Researcher: The target is the PDZ domain of rat sorting nexin-27: VVRIVKSESGYGFNVRGQVSEGGQLRSINGELYAPLQHVSAVLPGGAADRAGVRKGDRILEVNGVNVEGATHKQVVDLIRAGEKELILTVLSVP

The starting nanobody, numbered sequentially along its chain, is: QLQLVESGGGLVQAGGSMRLSCAASGSIIFARVGWHRQAPGKQRELVAAITGFATLYDDSVKGRFTISRDNTKNTVYLQMNSLKVEDTAVYYCARRATGRGGADYWGQGTQVTVSS

Predicted complex (target, then binder):
Amino acid sequence: VVRIVKSESGYGFNVRGQVSEGGQLRSINGELYAPLQHVSAVLPGGAADRAGVRKGDRILEVNGVNVEGATHKQVVDLIRAGEKELILTVLSVP
Amino acid sequence: QLQLVESGGGLVQAGGSMRLSCAASGSIIFARVGWHRQAPGKQRELVAAITGFATLYDDSVKGRFTISRDNTKNTVYLQMNSLKVEDTAVYYCARRATGRGGADYWGQGTQVTVSS
């Protein structure tokens, strides 16, 4: 669980993933998940970087909401729902 | 705290159908809730799960089992069709703990026995 407070540059990370709901199951660390959006970029020195978010992290929860199988738009909307802060649960992929 | 109560299990002939219910004592709207099963001498395995955005199924049950949710009743269902003897197991309902990599909440289980 990572808490990110918005800075002048926003949260400082990009999200990439499917645009439609559902999709193929994926095994992560021996457990099955519906497709997850992932962190595609992290701004060096930005809020997400300082909070420990890394490129390739899979996003499991946004502000307490499980987002397995969600569209990119649904996840981005949930991220933007907070004014100042964001709480992510991420899965780090080796 | 959160309690999960399974019901609907029993004896059924191969080829038959059965519906399991998992009633939760609290809200499950934003959580992942799943069904797992454990046959004698085997490890507990994921059968199906539902989130706010997706359902997922083990390959062995795709096309035969359907998971669904009624948010107004805080209940998750598993519709099992075309049952096979190898589906015989104790079926457990589980909810993933929010914001934690730790323990899930588990029900006590319900026996499903498929006879030939």
């Amino acid at each position: 669980v990572v808490r990110i407070v918005k800075s002048e540059s926003g949260y400082g990370f990009n999200v990439r993933g499917q645009v439609s709901e559902g999709g193929q199951l994926r095994s992560i660390n021996g457990e099955l998940y519906a497709p997850l959006q992932h962190v595609s970029a992290v701004l060096p020195g930005g809020a997400a970087d300082r909070a420990g978010v890394r490129k390739g992290d899979r996003i499991l929860e946004v502000n307490g909401v499980n987002v397995e199988g969600a569209t990119h738009k649904q996840v981005v909307d949930l991220i933007r729902a907070g004014e100042k802060e964001l709480i992510l649960t991420v899965l780090s992929v080796p | 705290q959160l309690q999960l109560v399974e019901s609907g299990g029993g004896l059924v002939q191969a080829g038959g159908s059965m519906r399991l219910s998992c009633a939760a004592s609290g809200s499950i709207i934003f959580a992942r809730v799943g069904w797992h099963r454990q046959a004698p001498g085997k490890q507990r395995e994921l059968v199906a799960a539902i989130t706010g955005f997706a359902t997922l199924y083990d390959d062995s049950v795709k096309g035969r089992f359907t998971i669904s949710r009624d948010n107004t009743k805080n209940t998750v269902y598993l519709q099992m069709n075309s049952l096979k003897v190898e589906d015989t197991a104790v079926y457990y309902c589980a909810r993933r703990a929010t914001g934690r990599g730790g323990a899930d909440y588990w029900g006590q289980g319900t026996q499903v026995t498929v006879s030939s």

Modeller: All structures and changes in binding here come from prediction, and none from measurement.

Researcher: The first round is D104Y, in the nanobody's CDR3. What happens?

Modeller: It gives a predicted gain and becomes the reference, the design to beat. Asp104 has no stable contact with the target, whereas Tyr104 hydrogen-bonds to target Glu31. Removing a negative charge near that glutamate may also help. Elsewhere, binder Arg96 now rests against target Leu60.

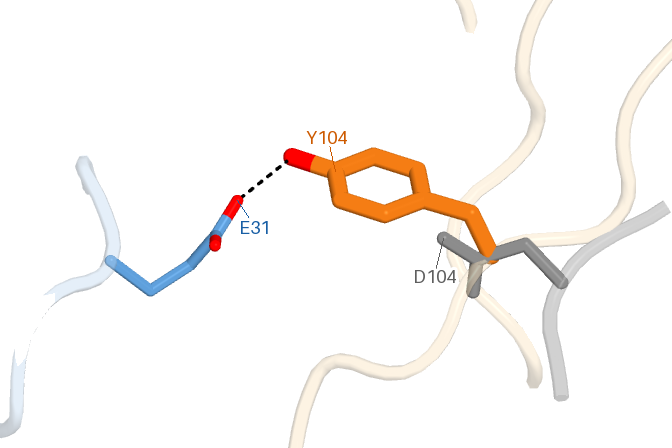
D104Y is shown with the old side chain in gray, the new one in orange and target Glu31 in blue. Only one of the repeated predictions is pictured each time, with dashes for its possible hydrogen bonds; the text goes by what most predictions agree on, which may be fewer bonds.

Researcher: What about T98R with G99S, in the same loop?

Modeller: The pair is predicted to be harmful, so the reference stands. Thr98 lies against target Gly64, and Arg98 hydrogen-bonds to that residue's backbone instead. Ser99, however, loses the backbone hydrogen bond that Gly99 makes to target Glu61. That may be the cost, though this round cannot separate the substitutions.

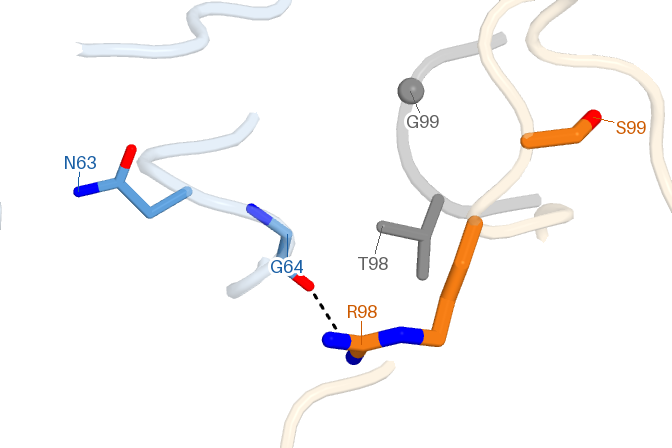
T98R and G99S appear near target Asn63 and Gly64, with the old binder overlaid on the new pose.

Researcher: How does F53Q, in CDR2, fare?

Modeller: It brings a large predicted loss and is dropped. Phe53 nestles against target Val67, Gly69, Ala70 and Gln74, while the glutamine variant cannot be reliably placed on the target. A flexible, polar side chain probably cannot replace the ring's broad nonpolar surface.

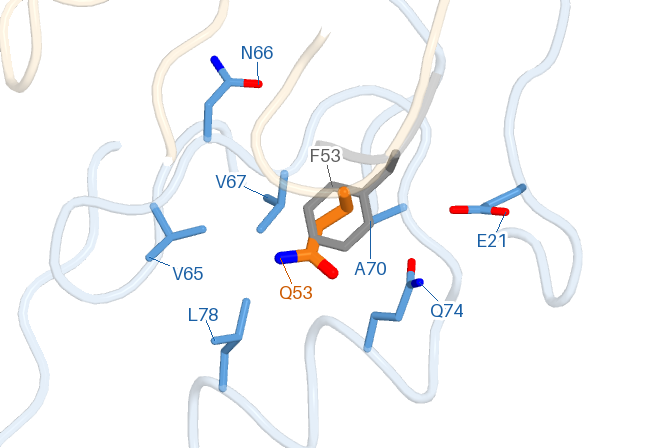
F53Q is shown among target residues including Val67, Ala70 and Gln74.

Researcher: And R96A, in CDR3?

Modeller: A predicted loss, so arginine stays. Arg96 forms a salt bridge with target Glu68, hydrogen-bonds to the backbone of Leu32 and leans on Tyr33 and Leu60. Alanine, short and uncharged, keeps none of this. Binder Thr51 gains packing against target Glu68, but binder Leu46 loses touch with target Leu25.

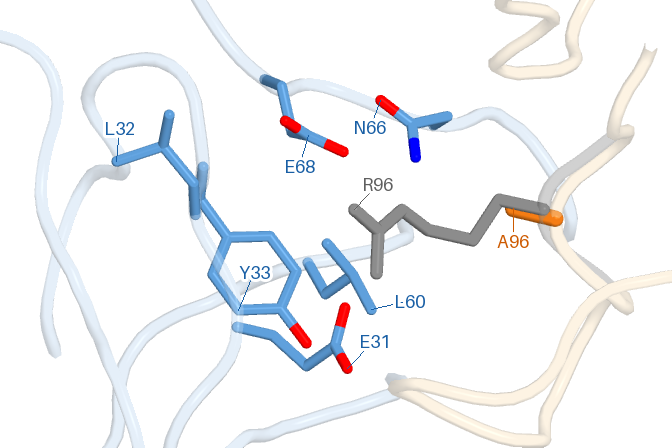
R96A appears with target Leu32, Tyr33, Leu60 and Glu68.

Researcher: What do G99W and G101L do together in CDR3?

Modeller: They are predicted to be harmful, and neither is kept. Gly101 only grazes target Tyr33, Leu60, Thr89 and Leu91, and Leu101 settles against Leu91. Trp99, though, trades the backbone hydrogen bond to target Glu61 for a faint contact with Val1, which plausibly outweighs the added packing.

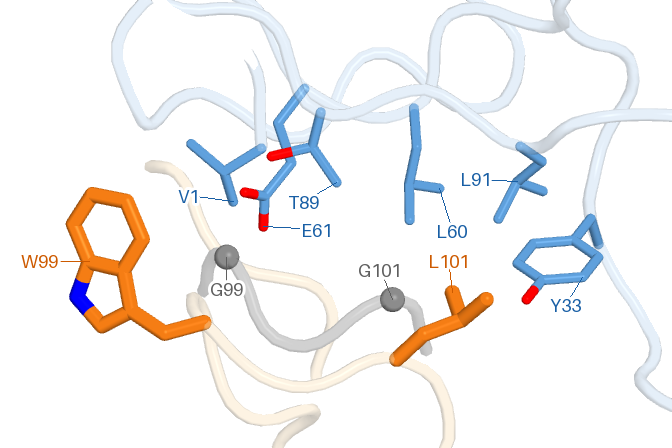
G99W and G101L are shown with target Val1, Glu61, Leu91 and their neighbours.

Researcher: What comes of T51K, in CDR2?

Modeller: It is predicted to be very harmful and is discarded. Thr51 hydrogen-bonds to the backbone of target Glu68, and with lysine no dependable binding arrangement emerges. A positive charge might seem suited to a glutamate, but this bond is to the main chain, and the long lysine may simply not fit.

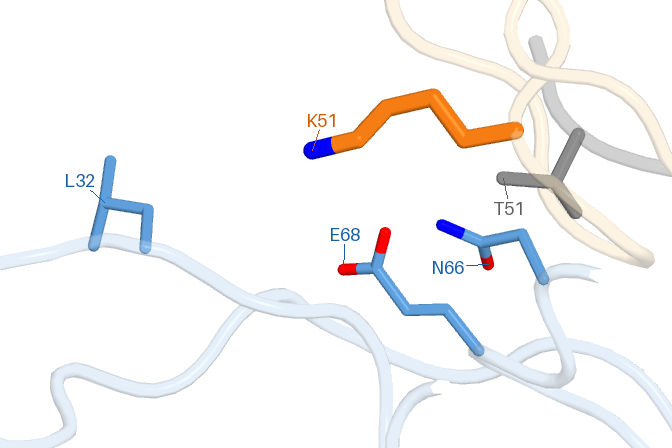
T51K appears beside target Leu32, Asn66 and Glu68.

Researcher: In CDR1, what does F30Y do?

Modeller: It is predicted to be harmless but no better, leaving the reference unchanged. Both rings lie against target Val65, and both residues make a backbone-to-backbone hydrogen bond with Asn66. The added hydroxyl finds no partner on the target.

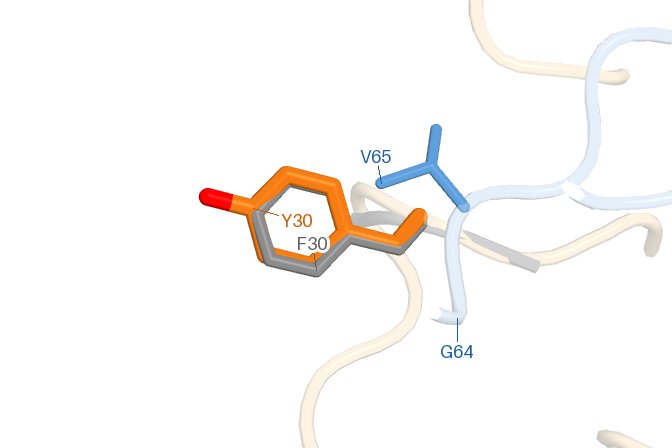
F30Y is shown with target Gly64 and Val65.

Researcher: And F30N at the same position?

Modeller: That is a predicted gain, and Asn30 joins the reference. It keeps the same contact with target Val65 and the same backbone bond with Asn66, so a ring seems unnecessary here. The contacts do not explain why asparagine does better.

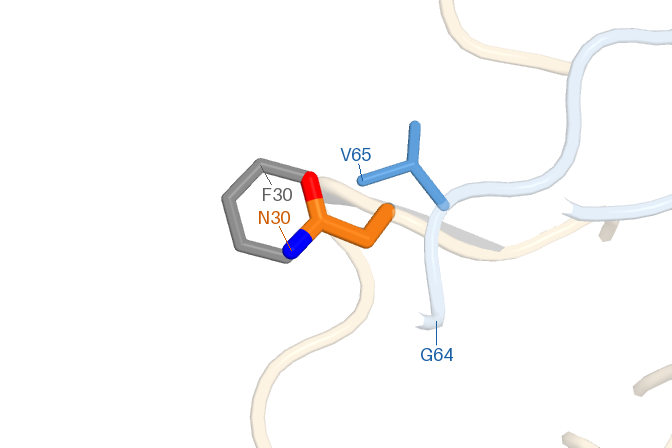
F30N appears next to target Gly64 and Val65.

Researcher: How about L56V in CDR2 with G101P in CDR3?

Modeller: Together they are predicted to be helpful, and both carry forward. Val56 touches target Leu25 and Ala34, as leucine does. Gly101 has no lasting contact in the reference, whereas Pro101 sits against target Leu60, Thr89 and Leu91. Proline may suit this largely nonpolar patch and stiffen the loop, but neither substitution is tested alone.

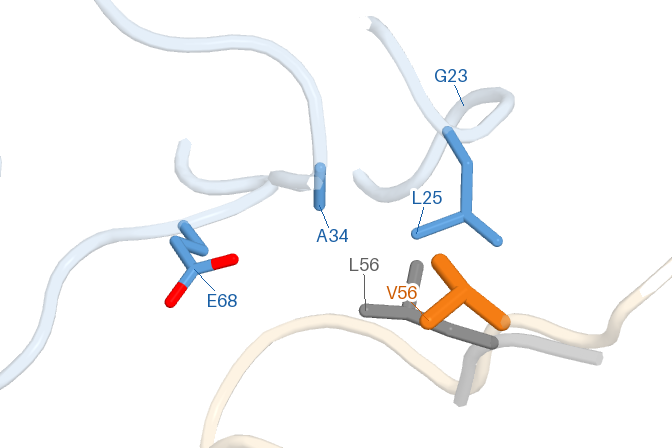
L56V is shown with target Gly23, Leu25, Ala34 and Glu68.

Researcher: What happens with Y104D, which restores the starting residue?

Modeller: The result is a predicted loss, so Tyr104 remains. Aspartate gives up the hydrogen bond to target Glu31 and may repel it. Binder Arg96 also loses a salt bridge with Glu31 and its bond to the target's Leu32 backbone, while binder Ala54 parts from target Gly22.

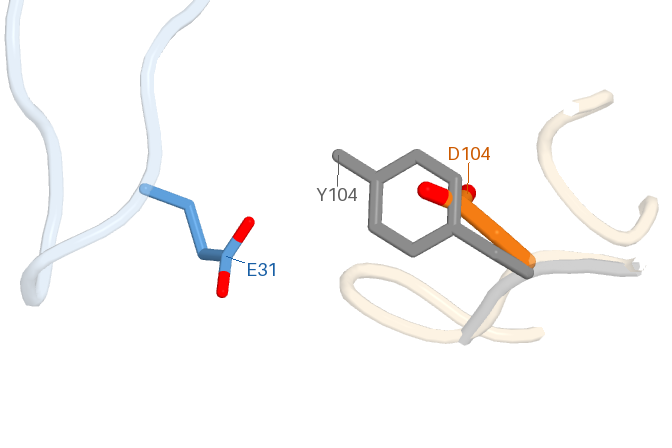
Y104D appears beside target Glu31.

Researcher: And R32Q in CDR1 combined with Y104H?

Modeller: Predicted binding is about level, and the reference holds. Arg32 makes a salt bridge with target Glu68 and bonds to the Leu32 backbone, while Gln32 just rests against Asn66 and Glu68. His104 merely brushes target Glu31, without tyrosine's hydrogen bond. Packing also shifts around binder Phe53, Ala54 and Thr98, but the contacts do not clearly explain why losing those polar bonds is tolerated.

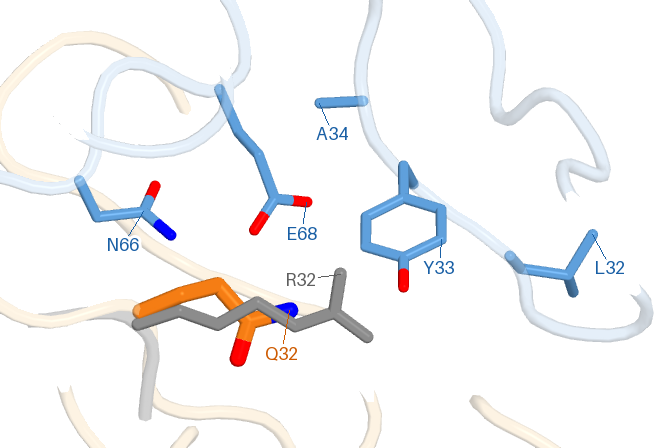
R32Q is shown with target residues including Leu32, Asn66 and Glu68.

Researcher: What does T98N do in CDR3?

Modeller: It is predicted to be neutral and is not adopted. Thr98 only skims target Glu61 and Gly64 here. Asn98 makes fuller contact with Glu61, apparently too little to matter.

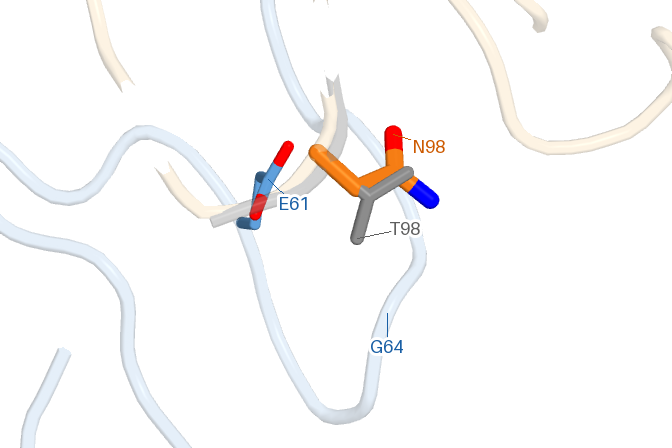
T98N appears with target Glu61 and Gly64.

Researcher: And its neighbour, G99T?

Modeller: A predicted loss, so glycine stays. The backbone hydrogen bond to target Glu61 disappears, as with serine and tryptophan, this time without a second substitution. Binder Thr98 gains contact with Glu61, but Ala54, Arg96 and Pro101 lose interactions with target Gly22, Glu31 and Thr89, respectively. The loop may need a shape that glycine adopts most easily.

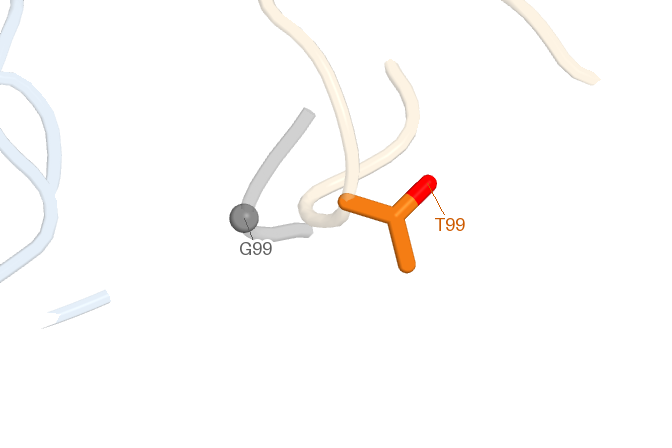
G99T is shown with the old binder overlaid on the new pose.

Researcher: How does A31H, in CDR1, turn out?

Modeller: It is predicted to be helpful and enters the reference. Alanine and histidine both make only glancing contact with target Asn66, so the contacts leave this result unexplained.

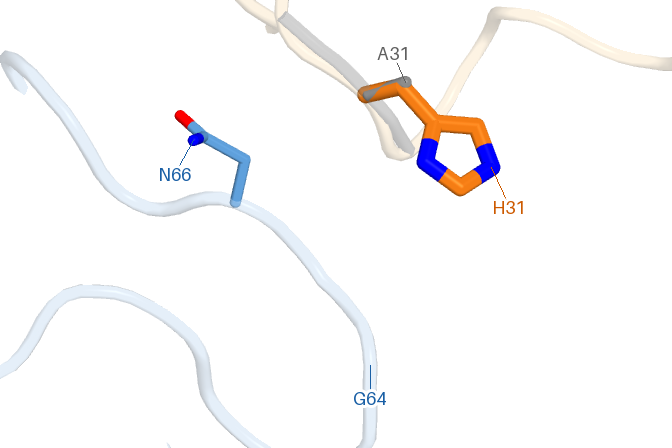
A31H appears near target Gly64 and Asn66.

Researcher: Back in CDR2, what about F53Y?

Modeller: It is predicted to be harmless, with no gain, so Phe53 stays. Tyrosine preserves the packing against target Val67, Gly69, Ala70 and Gln74, and the backbone-to-backbone hydrogen bond that the reference now makes with Gly22. Binder Lys62 loses a hydrogen bond to target Gln24, at no evident cost.

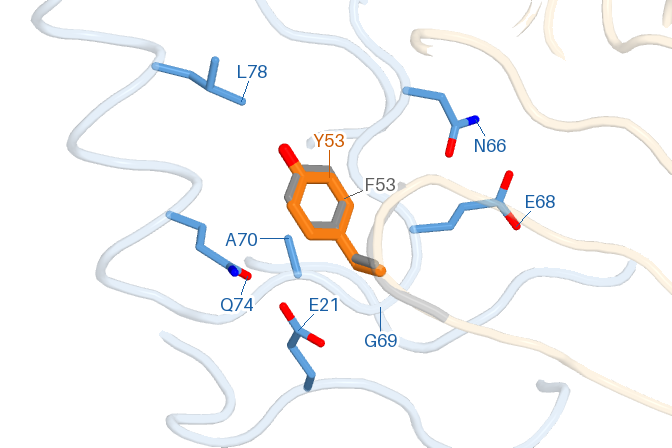
F53Y is shown among target residues including Gly69, Ala70 and Gln74.

Researcher: What if F53M is paired with R96S?

Modeller: That round gives a predicted loss and is set aside. Met53 still reaches target Val67, Ala70 and Gln74, but loses the Gly69 contact and the Gly22 bond. Ser96 scarcely reaches target Asn66 and lacks arginine's links to Leu32, Tyr33 and Glu68. Binder Tyr104 also loses its bond to target Glu31. Either substitution could contribute.

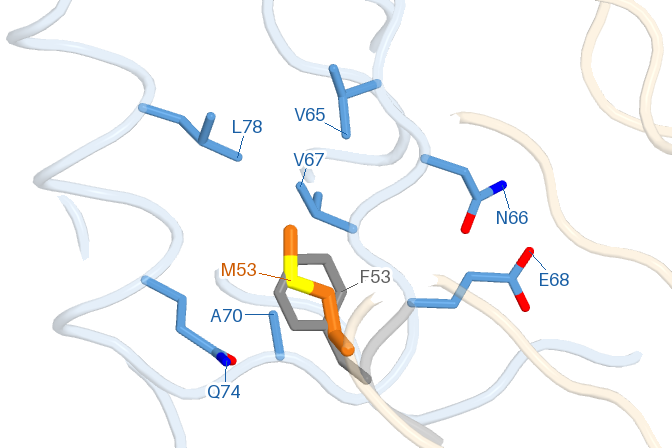
F53M appears with target Val67, Ala70, Gln74 and nearby residues.

Researcher: And D58W, in CDR2?

Modeller: Little change is predicted, so the reference is retained. Asp58 lightly touches target Leu25, while Trp58 lies against Leu32. Extra nonpolar contact here seems to bring no net benefit.

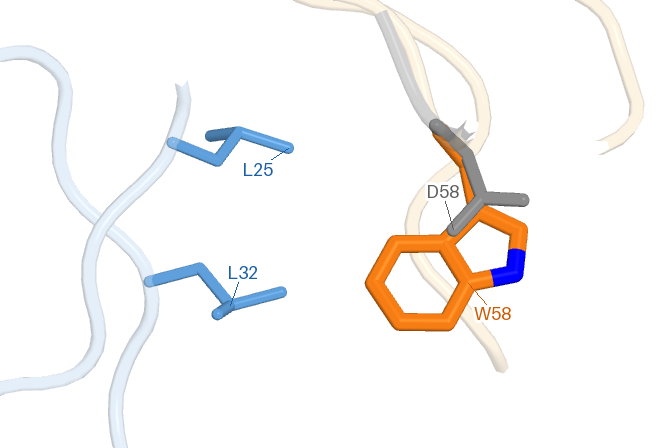
D58W is shown with target Leu25 and Leu32.

Researcher: Which design is best overall?

Modeller: The one carrying F30N, A31H, L56V, G101P and D104Y, a large predicted gain over the start with a confidently modelled interface: QLQLVESGGGLVQAGGSMRLSCAASGSIINHRVGWHRQAPGKQRELVAAITGFATVYDDSVKGRFTISRDNTKNTVYLQMNSLKVEDTAVYYCARRATGRPGAYYWGQGTQVTVSS

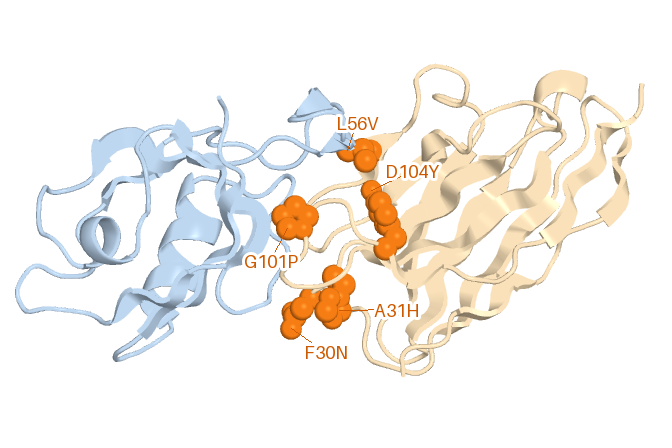
The whole final complex has the target in pale blue, the binder in pale orange and the side chains that differ from the start as orange spheres.

Researcher: So what does this target want from a binder?

Modeller: In CDR2, the predictions favor an aromatic ring at position 53, phenylalanine or tyrosine, against target Val67, Gly69, Ala70 and Gln74, and a compact threonine at 51 bonding to the target's Glu68 backbone. In CDR3, they favor Arg96 for its salt bridge with target Glu68, Gly99 for its backbone bond to Glu61, and Tyr104 for its hydrogen bond to Glu31.

Val56 and Pro101 are favored as a pair, covering nonpolar patches around target Leu25 and Leu91. In CDR1, Asn30 and His31 are preferred for unclear reasons. Binder Arg32 also reaches target Glu68, though glutamine is tolerated there alongside His104.

The predictions argue against glutamine at binder position 53, lysine at 51, shortening Arg96, adding a side chain at 99 and placing aspartate at 104. Extra contact alone, as with Trp58 or Asn98, brings no predicted gain.